Side-chain swaps in a minibinder against a molybdopterin synthase sulfur carrier

The target is the sulfur carrier subunit of molybdopterin synthase from an unclassified Bacillota bacterium. The site spans its sheet face, neighboring loops and glycine-rich tail. Structures and binding outcomes here are all computed, and none has been checked experimentally.

Target sequence: MVKVKVKVVANICDLVAGGADQEISMPADSTLADLLQKLIADSGEKFRHRIFSEDSQESDVVRKDIRLLINGRDYIFVEGLDSLLEDGDRVSIMPLMGGG

Starting binder, 81 residues: SYSEEEAKAILKRFIAALYRFAGKGRPSEEEFEEIKELLKLMLEAGYSEEFIREYFEILKMLADDEEQKRRVEELEKEVLG

Folding the sequences together gives this model.
Amino acid sequence: MVKVKVKVVANICDLVAGGADQEISMPADSTLADLLQKLIADSGEKFRHRIFSEDSQESDVVRKDIRLLINGRDYIFVEGLDSLLEDGDRVSIMPLMGGG
Amino acid sequence: SYSEEEAKAILKRFIAALYRFAGKGRPSEEEFEEIKELLKLMLEAGYSEEFIREYFEILKMLADDEEQKRRVEELEKEVLG
Repeated sequence: MVKVKVKVVANICDLVAGGADQEISMPADSTLADLLQKLIADSGEKFRHRIFSEDSQESDVVRKDIRLLINGRDYIFVEGLDSLLEDGDRVSIMPLMGGG
Repeated sequence: SYSEEEAKAILKRFIAALYRFAGKGRPSEEEFEEIKELLKLMLEAGYSEEFIREYFEILKMLADDEEQKRRVEELEKEVLG
């Protein structure tokens, strides 16, 4: 098992069970995708739709206005949704801000 | 005053610092000073106080503990008054 510190910030935290600041235990070799699915299972479809596009054919497409950080790095520069989680990792889920 | 390109560059520098804050949990005093100076530069470059306030809320939520939140609150007072 690995323990991951999860920060869900801004108004996204209103949609997540367990609140804005959580520590979640995941099986070894879990990915960022696995973590997101656990959060969705705990939180429900409103959270899923805030994070993932509602395109029914591409259920694993993250919305363009969402940033997912692993230890301060944008997940796209790691291994995307396939990024492996390690014990002590910090995952931040936040909205895009500042028009960039 | 700053050009549009200069304002965007300042914001980009701040976002990089914000990401480092999110990843560290306990930033150094030097890193807190960097965040303070970048937010002051953003105000000078024409970003609104409301926009800056939203980033302070993000910083407070990213803080690891009450000590870190208090340091962010002190920074907010220094930048916004």

Initially, the binder's helix 3 lies against target V9, A10, C13, M97 and G98. Binder Y19, on helix 1, touches target L69, and binder D64 forms a salt bridge with target R90. Each trial modifies the best design so far, called the reference. Swaps are always in the binder.

Trial 1 is E54K/M61F. E54 rests on target M97, while M61 touches target V9 and C13 and hydrogen-bonds through its backbone to target K7. Under this variant, interaction with the target is predicted to be disfavored. K54 still meets M97, and F61 adds target A10 and A20 but loses the K7 bond. The ring may displace the helix end, though the charge reversal could also contribute.

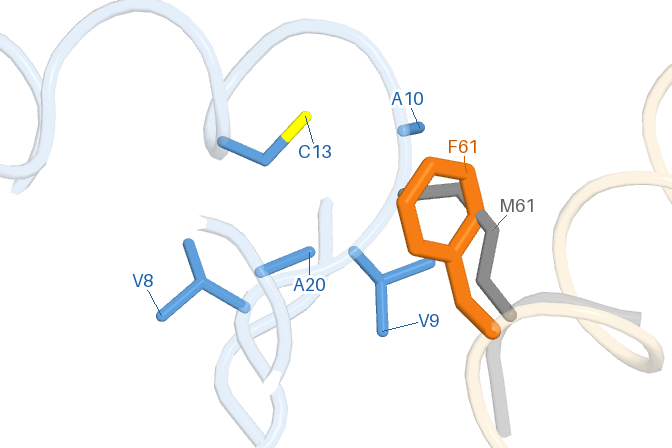
M61F near target V9, A10, C13 and A20, with the old side chain gray, the new one orange and the target's residues blue. Throughout, dashed lines are the polar contacts of just the one model drawn; some don't hold up in repeat predictions, and the text doesn't count them.

Trial 2 is M61Q/E73K, again replacing the methionine beside target K7, V9 and C13. E73, on helix 4, has no steady target contact. The pair is predicted to be favorable for binding and becomes the reference. Q61 gives up C13, keeps K7 and V9, and hydrogen-bonds to the backbone of target A10. An amide plausibly suits this exposed loop backbone, and K73 stays off the interface.

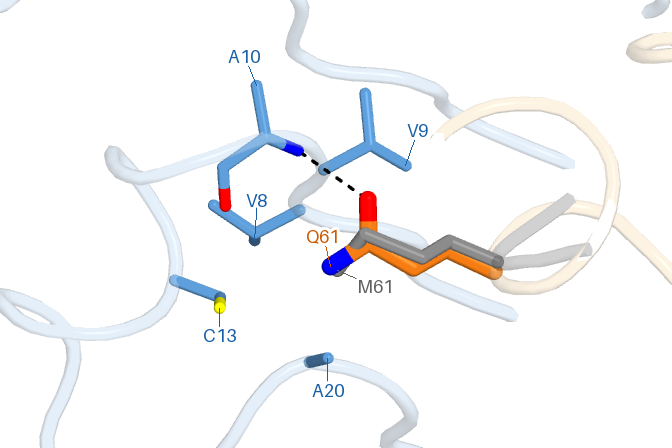
M61Q near target V9, A10 and C13.

Trial 3 is E54Y/A63K. E54 touches target M97, and the backbone of A63, just past helix 3, bonds to target K7. In terms of predicted binding, this is a large step backward. No reliable bound arrangement emerges. Tyrosine might crowd M97, or the lysine might be repelled by target K7 and R90.

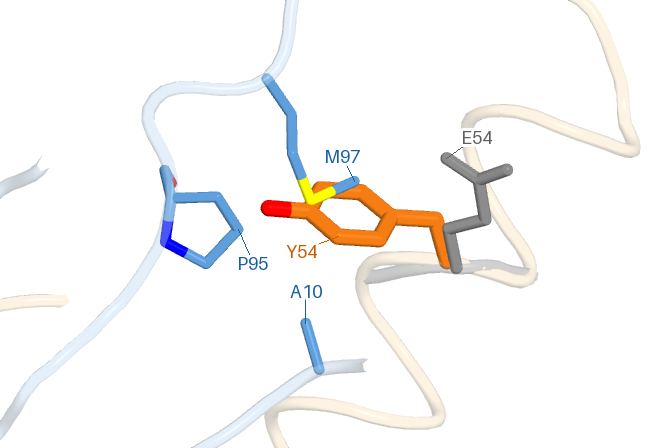
E54Y laid onto the earlier design's pose, with target A10, P95 and M97.

Trial 4 is A22H/F51Q/Q61F. A22 bonds through its backbone to target R90, F51 covers target M97 through G99, and Q61 engages target K7, V9 and A10. As far as modelled binding goes, the combination is highly detrimental. The model cannot place the binder with confidence. Phenylalanine at 61 again accompanies a loss, but the other swaps could matter as much.

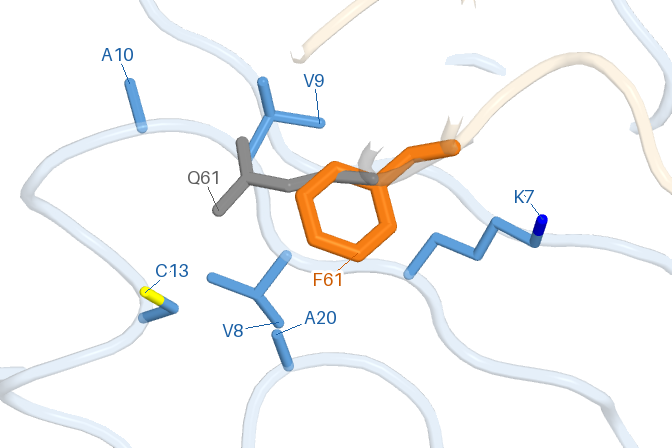
Q61F near target K7, V9 and A10.

Trial 5 is Y19F/G23A. Y19 lies on target L69, and the G23 backbone bonds to target R90. The variant is predicted to bind about equally, so the reference stands. F19 keeps L69 and adds target R67, while A23 keeps the R90 bond. The hydroxyl at 19 seems dispensable, and a methyl fits at 23.

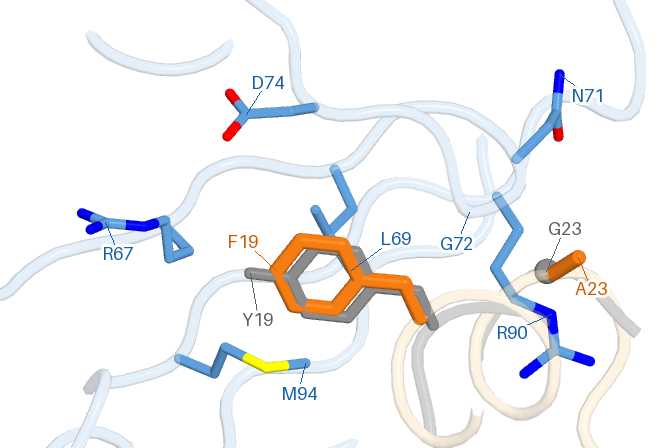
Y19F/G23A near target R67, L69 and R90.

Trial 6 is F51M/Q61V, changing the ring on the target's tail and the amide bonded to target A10. I'd call it neutral for predicted binding, and it isn't kept. M51 touches only target G98. V61 loses the A10 bond but keeps its K7 bond and packs against target K7, V9 and A20. Binder I15 and L62 also gain contacts, which may offset the losses.

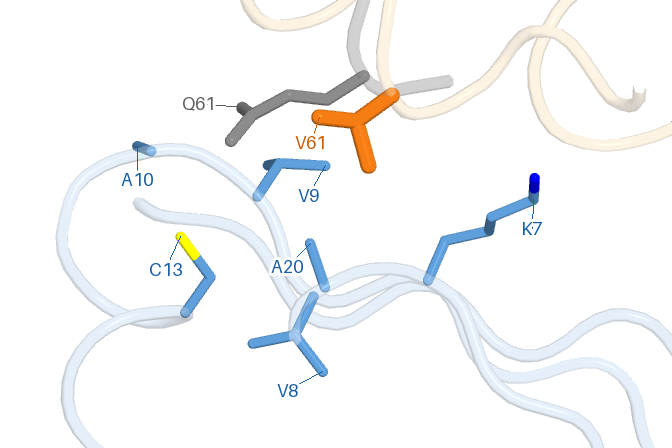
Q61V near target K7, V9, A10 and A20.

Trial 7 is E54Q/E57V. E54 leans on target M97, and E57 has no lasting target contact. With these swaps, the interaction is predicted to be favored, making this the reference. Q54 still touches M97, V57 remains unengaged, and binder L62 now reaches target K7. Shedding negative charge near a nonpolar patch may help, but the contacts explain little.

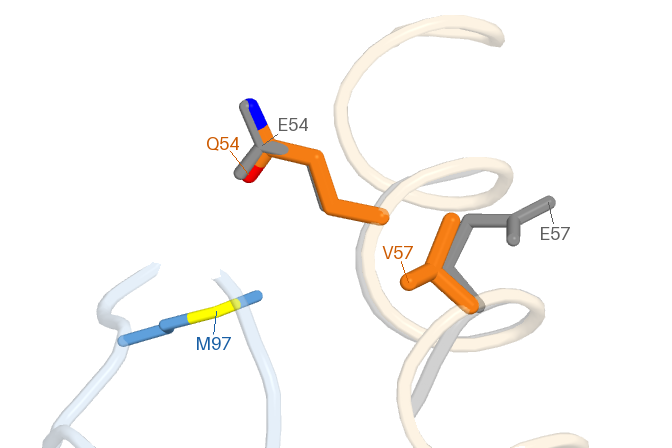
E54Q/E57V with target M97.

Trial 8 is I58L/Q61V. I58 sits among target V9, A10 and M97, with Q61 next to it on K7, V9 and A10. The pair is predicted to be very unfavorable for binding, and no dependable complex results. Since V61 is tolerated in trial 6, I suspect L58, whose different branching may fit poorly, especially without Q61 alongside.

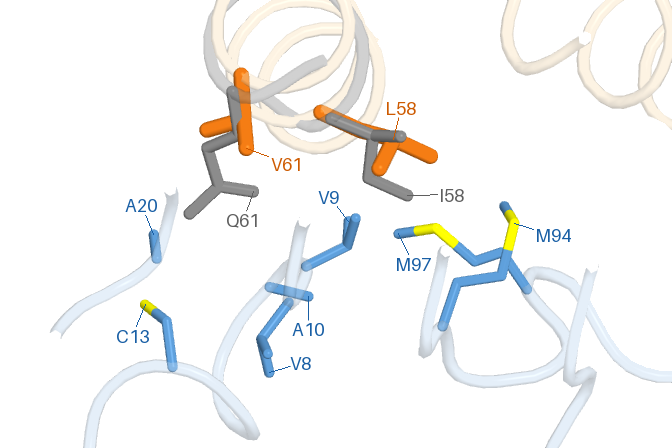
I58L/Q61V near target V9, A10, M94 and M97.

Trial 9 is A22D/Y55L. The A22 backbone bonds to target R90, while Y55 packs against target M97 and hydrogen-bonds to its backbone. For computed binding, this is a major setback. D22 adds a salt bridge to R90 and a hydrogen bond to target S92. However, L55 only packs on M97, and binder F51 loses target G98. A looser hold on the tail may outweigh the new polar contacts, which also cost the aspartate some hydration.

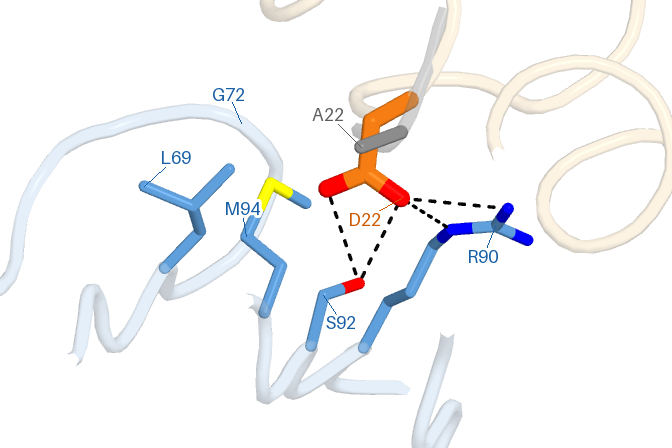
A22D near target R90 and S92.

Trial 10 is G23S/Q54I/I58F. G23 bonds to target R90, Q54 touches target M97, and I58 contacts target V9, A10 and M97. Where predicted binding is concerned, the set is severely detrimental, leaving the binder's placement uncertain. A ring may be too large at 58, although nothing separates it from the other swaps.

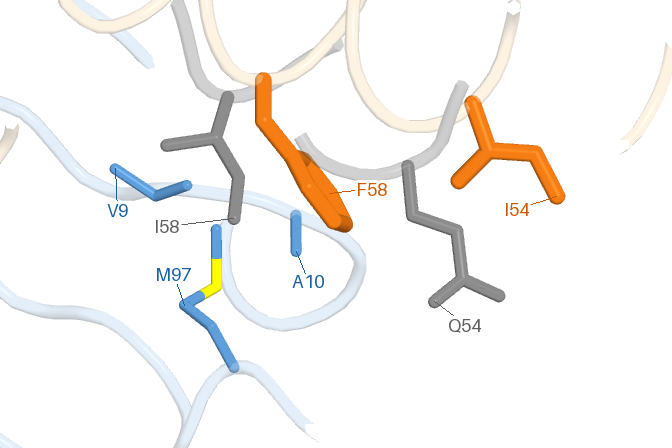
Q54I/I58F near target V9, A10 and M97.

Trial 11 is L11F/L62F. L11 touches target G98, and L62 lies against target K7, V9 and M94. The variant is expected to bind better and becomes the reference. F11 moves onto target L96, while F62 packs on V9 and bonds through its backbone to target R90. Binder I15, Y19 and K24 pick up target L96, R67 and N71 respectively, though I58 leaves M97. The larger side chains seem to seat helix 1 more fully.

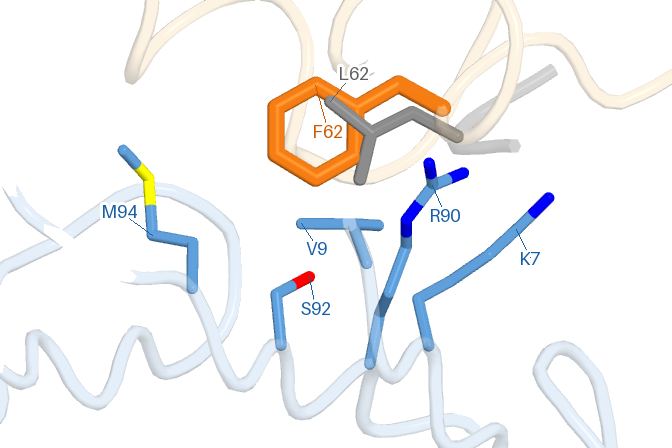
L62F near target K7, V9, R90 and M94.

Trial 12 is Y19A/G23F/K24A. Y19 covers target R67 and L69, G23 only grazes target N71, G72 and R90, and K24 touches N71. I'd call this a heavy loser for predicted binding. With no trustworthy complex to inspect, my guess is that it strips packing from L69 while forcing bulk against the target's loop.

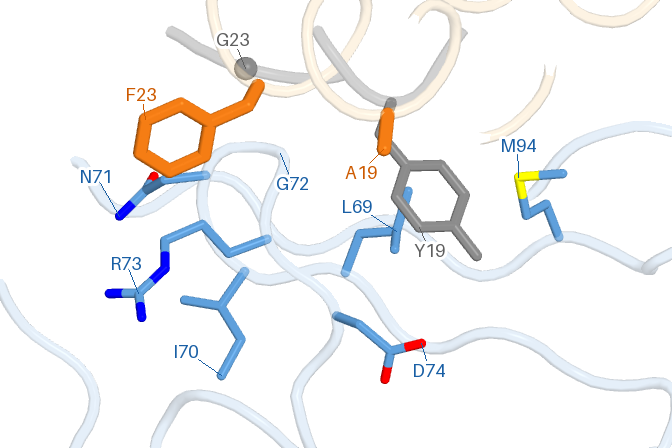
Y19A/G23F laid onto the earlier design's pose, with target L69, N71 and G72.

Trial 13 is F11V/K24L, replacing the residues on target L96 and N71 respectively. Under this variant, the modelled interaction is strongly disfavored, and no convincing binding mode appears. Valine may be too short to reach L96, and leucine may be a poor neighbor for the polar N71.

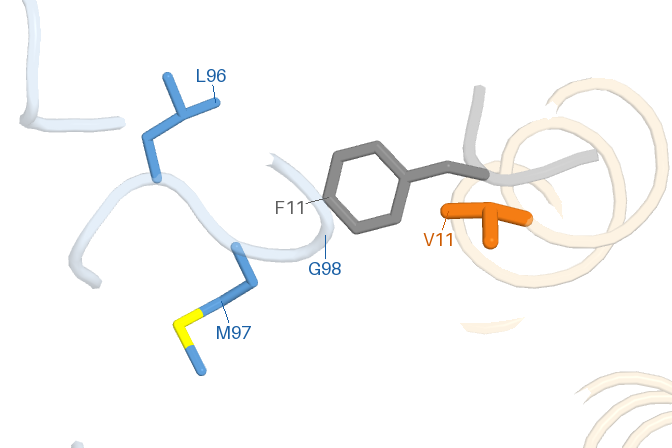
F11V near target L96, M97 and G98.

Trial 14 is Y19R/Y55W. Y19 contacts target R67 and L69, and Y55 holds target M97 by packing and a hydrogen bond. The pair is computed to be highly unfavorable for binding, with no well-defined complex. Arginine would bring positive charge close to R67, and tryptophan cannot put a donor where the tyrosine hydroxyl sits. Either could be responsible.

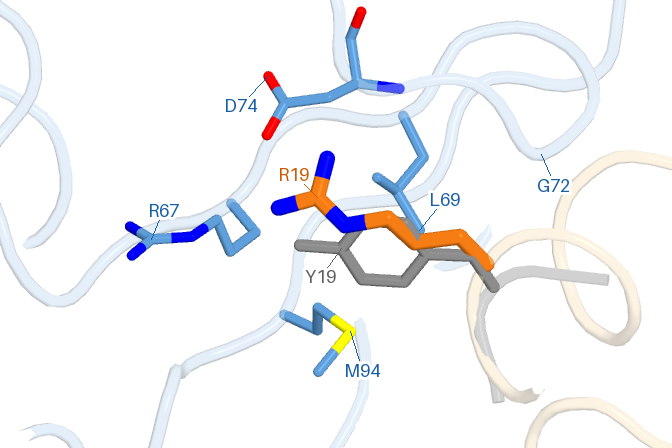
Y19R laid onto the earlier design's pose, with target R67, L69 and D74.

Trial 15 is E49A/F51L/F56L. F51 rests on target M97 and G98, while E49 and F56 make no consistent target contact. In terms of predicted binding, this improves on the reference and replaces it. L51 keeps both contacts. Binder Y19 trades target R67 for M94, I58 gains target P95, and G23 regains its R90 bond as F62 loses its own. Binder K24 leaves target N71. Repacking of helix 3 may explain the shift, but no single swap can be credited.

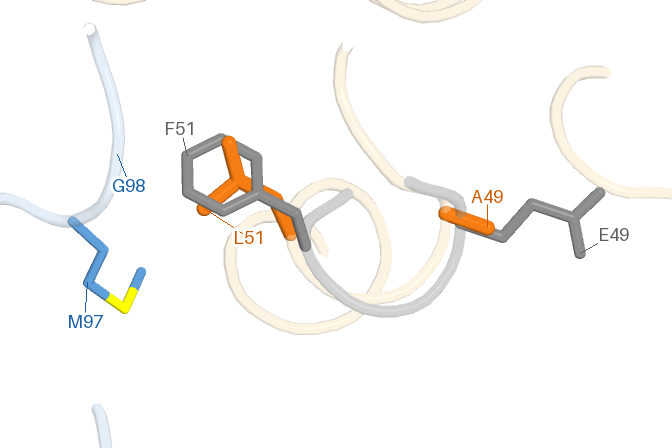
E49A/F51L with target M97 and G98.

Trial 16 is R71K/K73E, at helix 4 positions that don't engage the target. As far as expected binding goes, it is neutral and is set aside. The new residues stay off the interface too. Reverting 73 at no apparent cost suggests that Q61 drives the gain in trial 2.

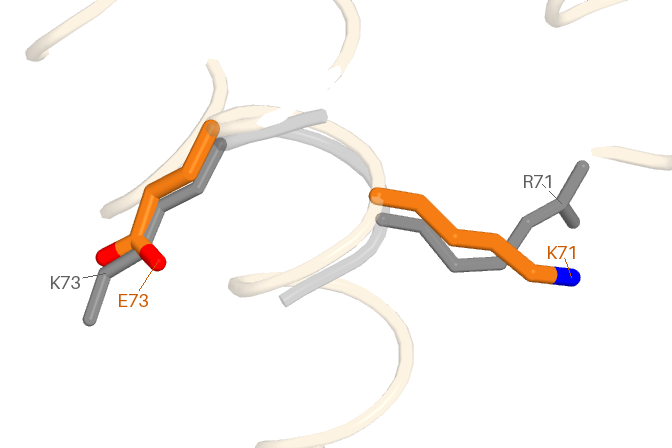
R71K/K73E, with no target residue close enough to draw.

Trial 17 is E30K/I52V, on helices 2 and 3, neither in regular contact with the target. The variant binds about equally in the prediction, so the reference is unchanged. Neither new residue reaches the target. Binder D64 gains a salt bridge to target K7 and Y19 loses target M94, changes that may cancel.

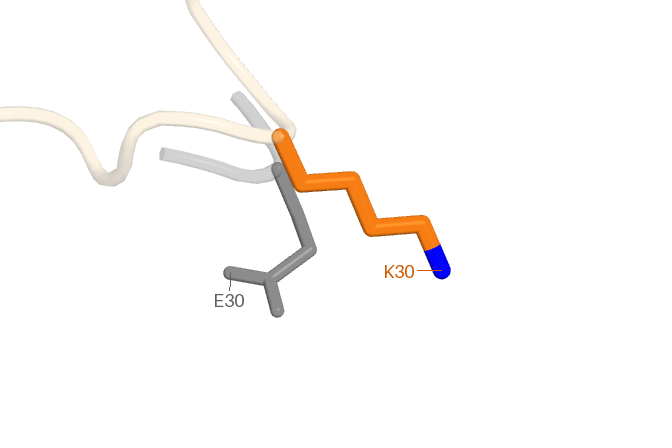
E30K, with no target residue near enough to show.

Trial 18 is S3T/K60R. Neither S3, near the N-terminus, nor K60, on helix 3, holds a target contact. I'd call this a draw for predicted binding, and it isn't carried forward. Both swaps are conservative and add no contacts, which probably explains it.

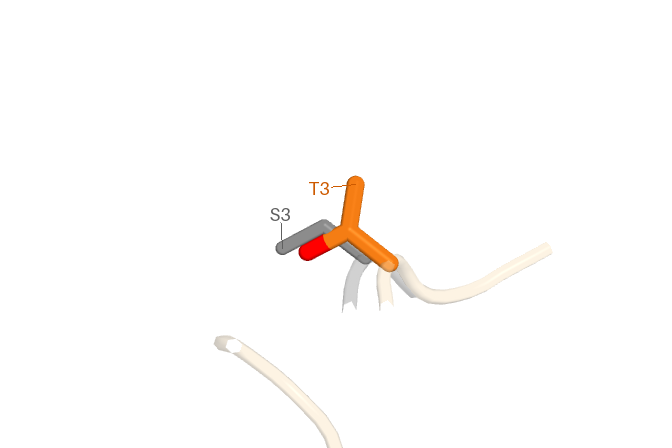
S3T, with no target residue in drawing range.

Trial 19 is Y19F/Y55F. Y19 lies on target L69 and M94, and Y55 packs and hydrogen-bonds at target M97. With both swaps, the interaction is predicted to be heavily disfavored. F19 keeps its contacts, but F55 has no steady ones, and binder F11, L51 and I58 lose target L96, G98 and P95 respectively. Given that F19 is tolerated in trial 5, the Y55 hydroxyl probably pins the flexible tail where its neighbors can pack against it.

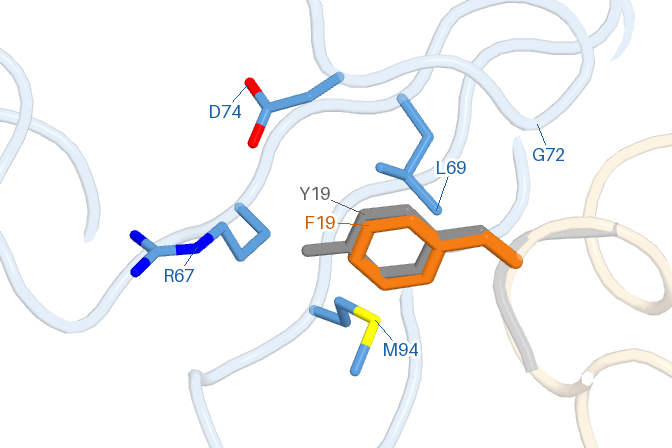
Y19F near target R67, L69 and M94.

The best design is the one from trial 15, carrying L11F/E49A/F51L/Q54 from E54Q, F56L/E57V/M61Q/L62F and E73K. It is predicted to bind far better than the start, with a confidently modelled interface.

Final binder: SYSEEEAKAIFKRFIAALYRFAGKGRPSEEEFEEIKELLKLMLEAGYSAELIRQYLVILKQFADDEEQKRRVKELEKEVLG

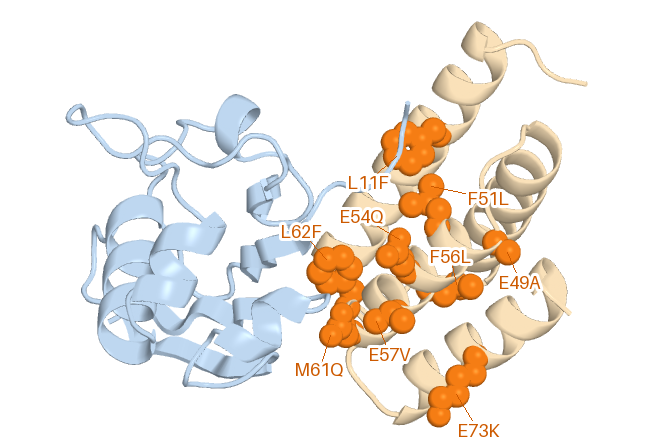
The final complex, with the target pale blue, the binder pale orange and side chains that differ from the start as orange spheres.

The predictions favor a binder that holds the target's tail while covering the adjacent sheet. Keep tyrosine at binder 55 for its bond to the target M97 backbone, and surround the tail with F11, I15, L51 and the uncharged Q54. Keep isoleucine at 58 against target V9, A10 and P95, and phenylalanine at 62 over target K7, V9, S92 and M94. Glutamine suits 61, with valine tolerated in one setting. Position 19 favors an aromatic ring on target L69, with binder L18 beside it on target M94. Small residues at 22 and 23 offer their backbones to target R90, which also pairs with binder D64, while the A63 backbone holds target K7.

Avoid losing the Y55 hydroxyl or reshaping I58. Be wary of rings at 23, 54 and 61, a small residue at 11, and positive charge facing the target's K7, R67 and R90. These cautions all come from combined swaps, so they are inferences about what the predictions favor.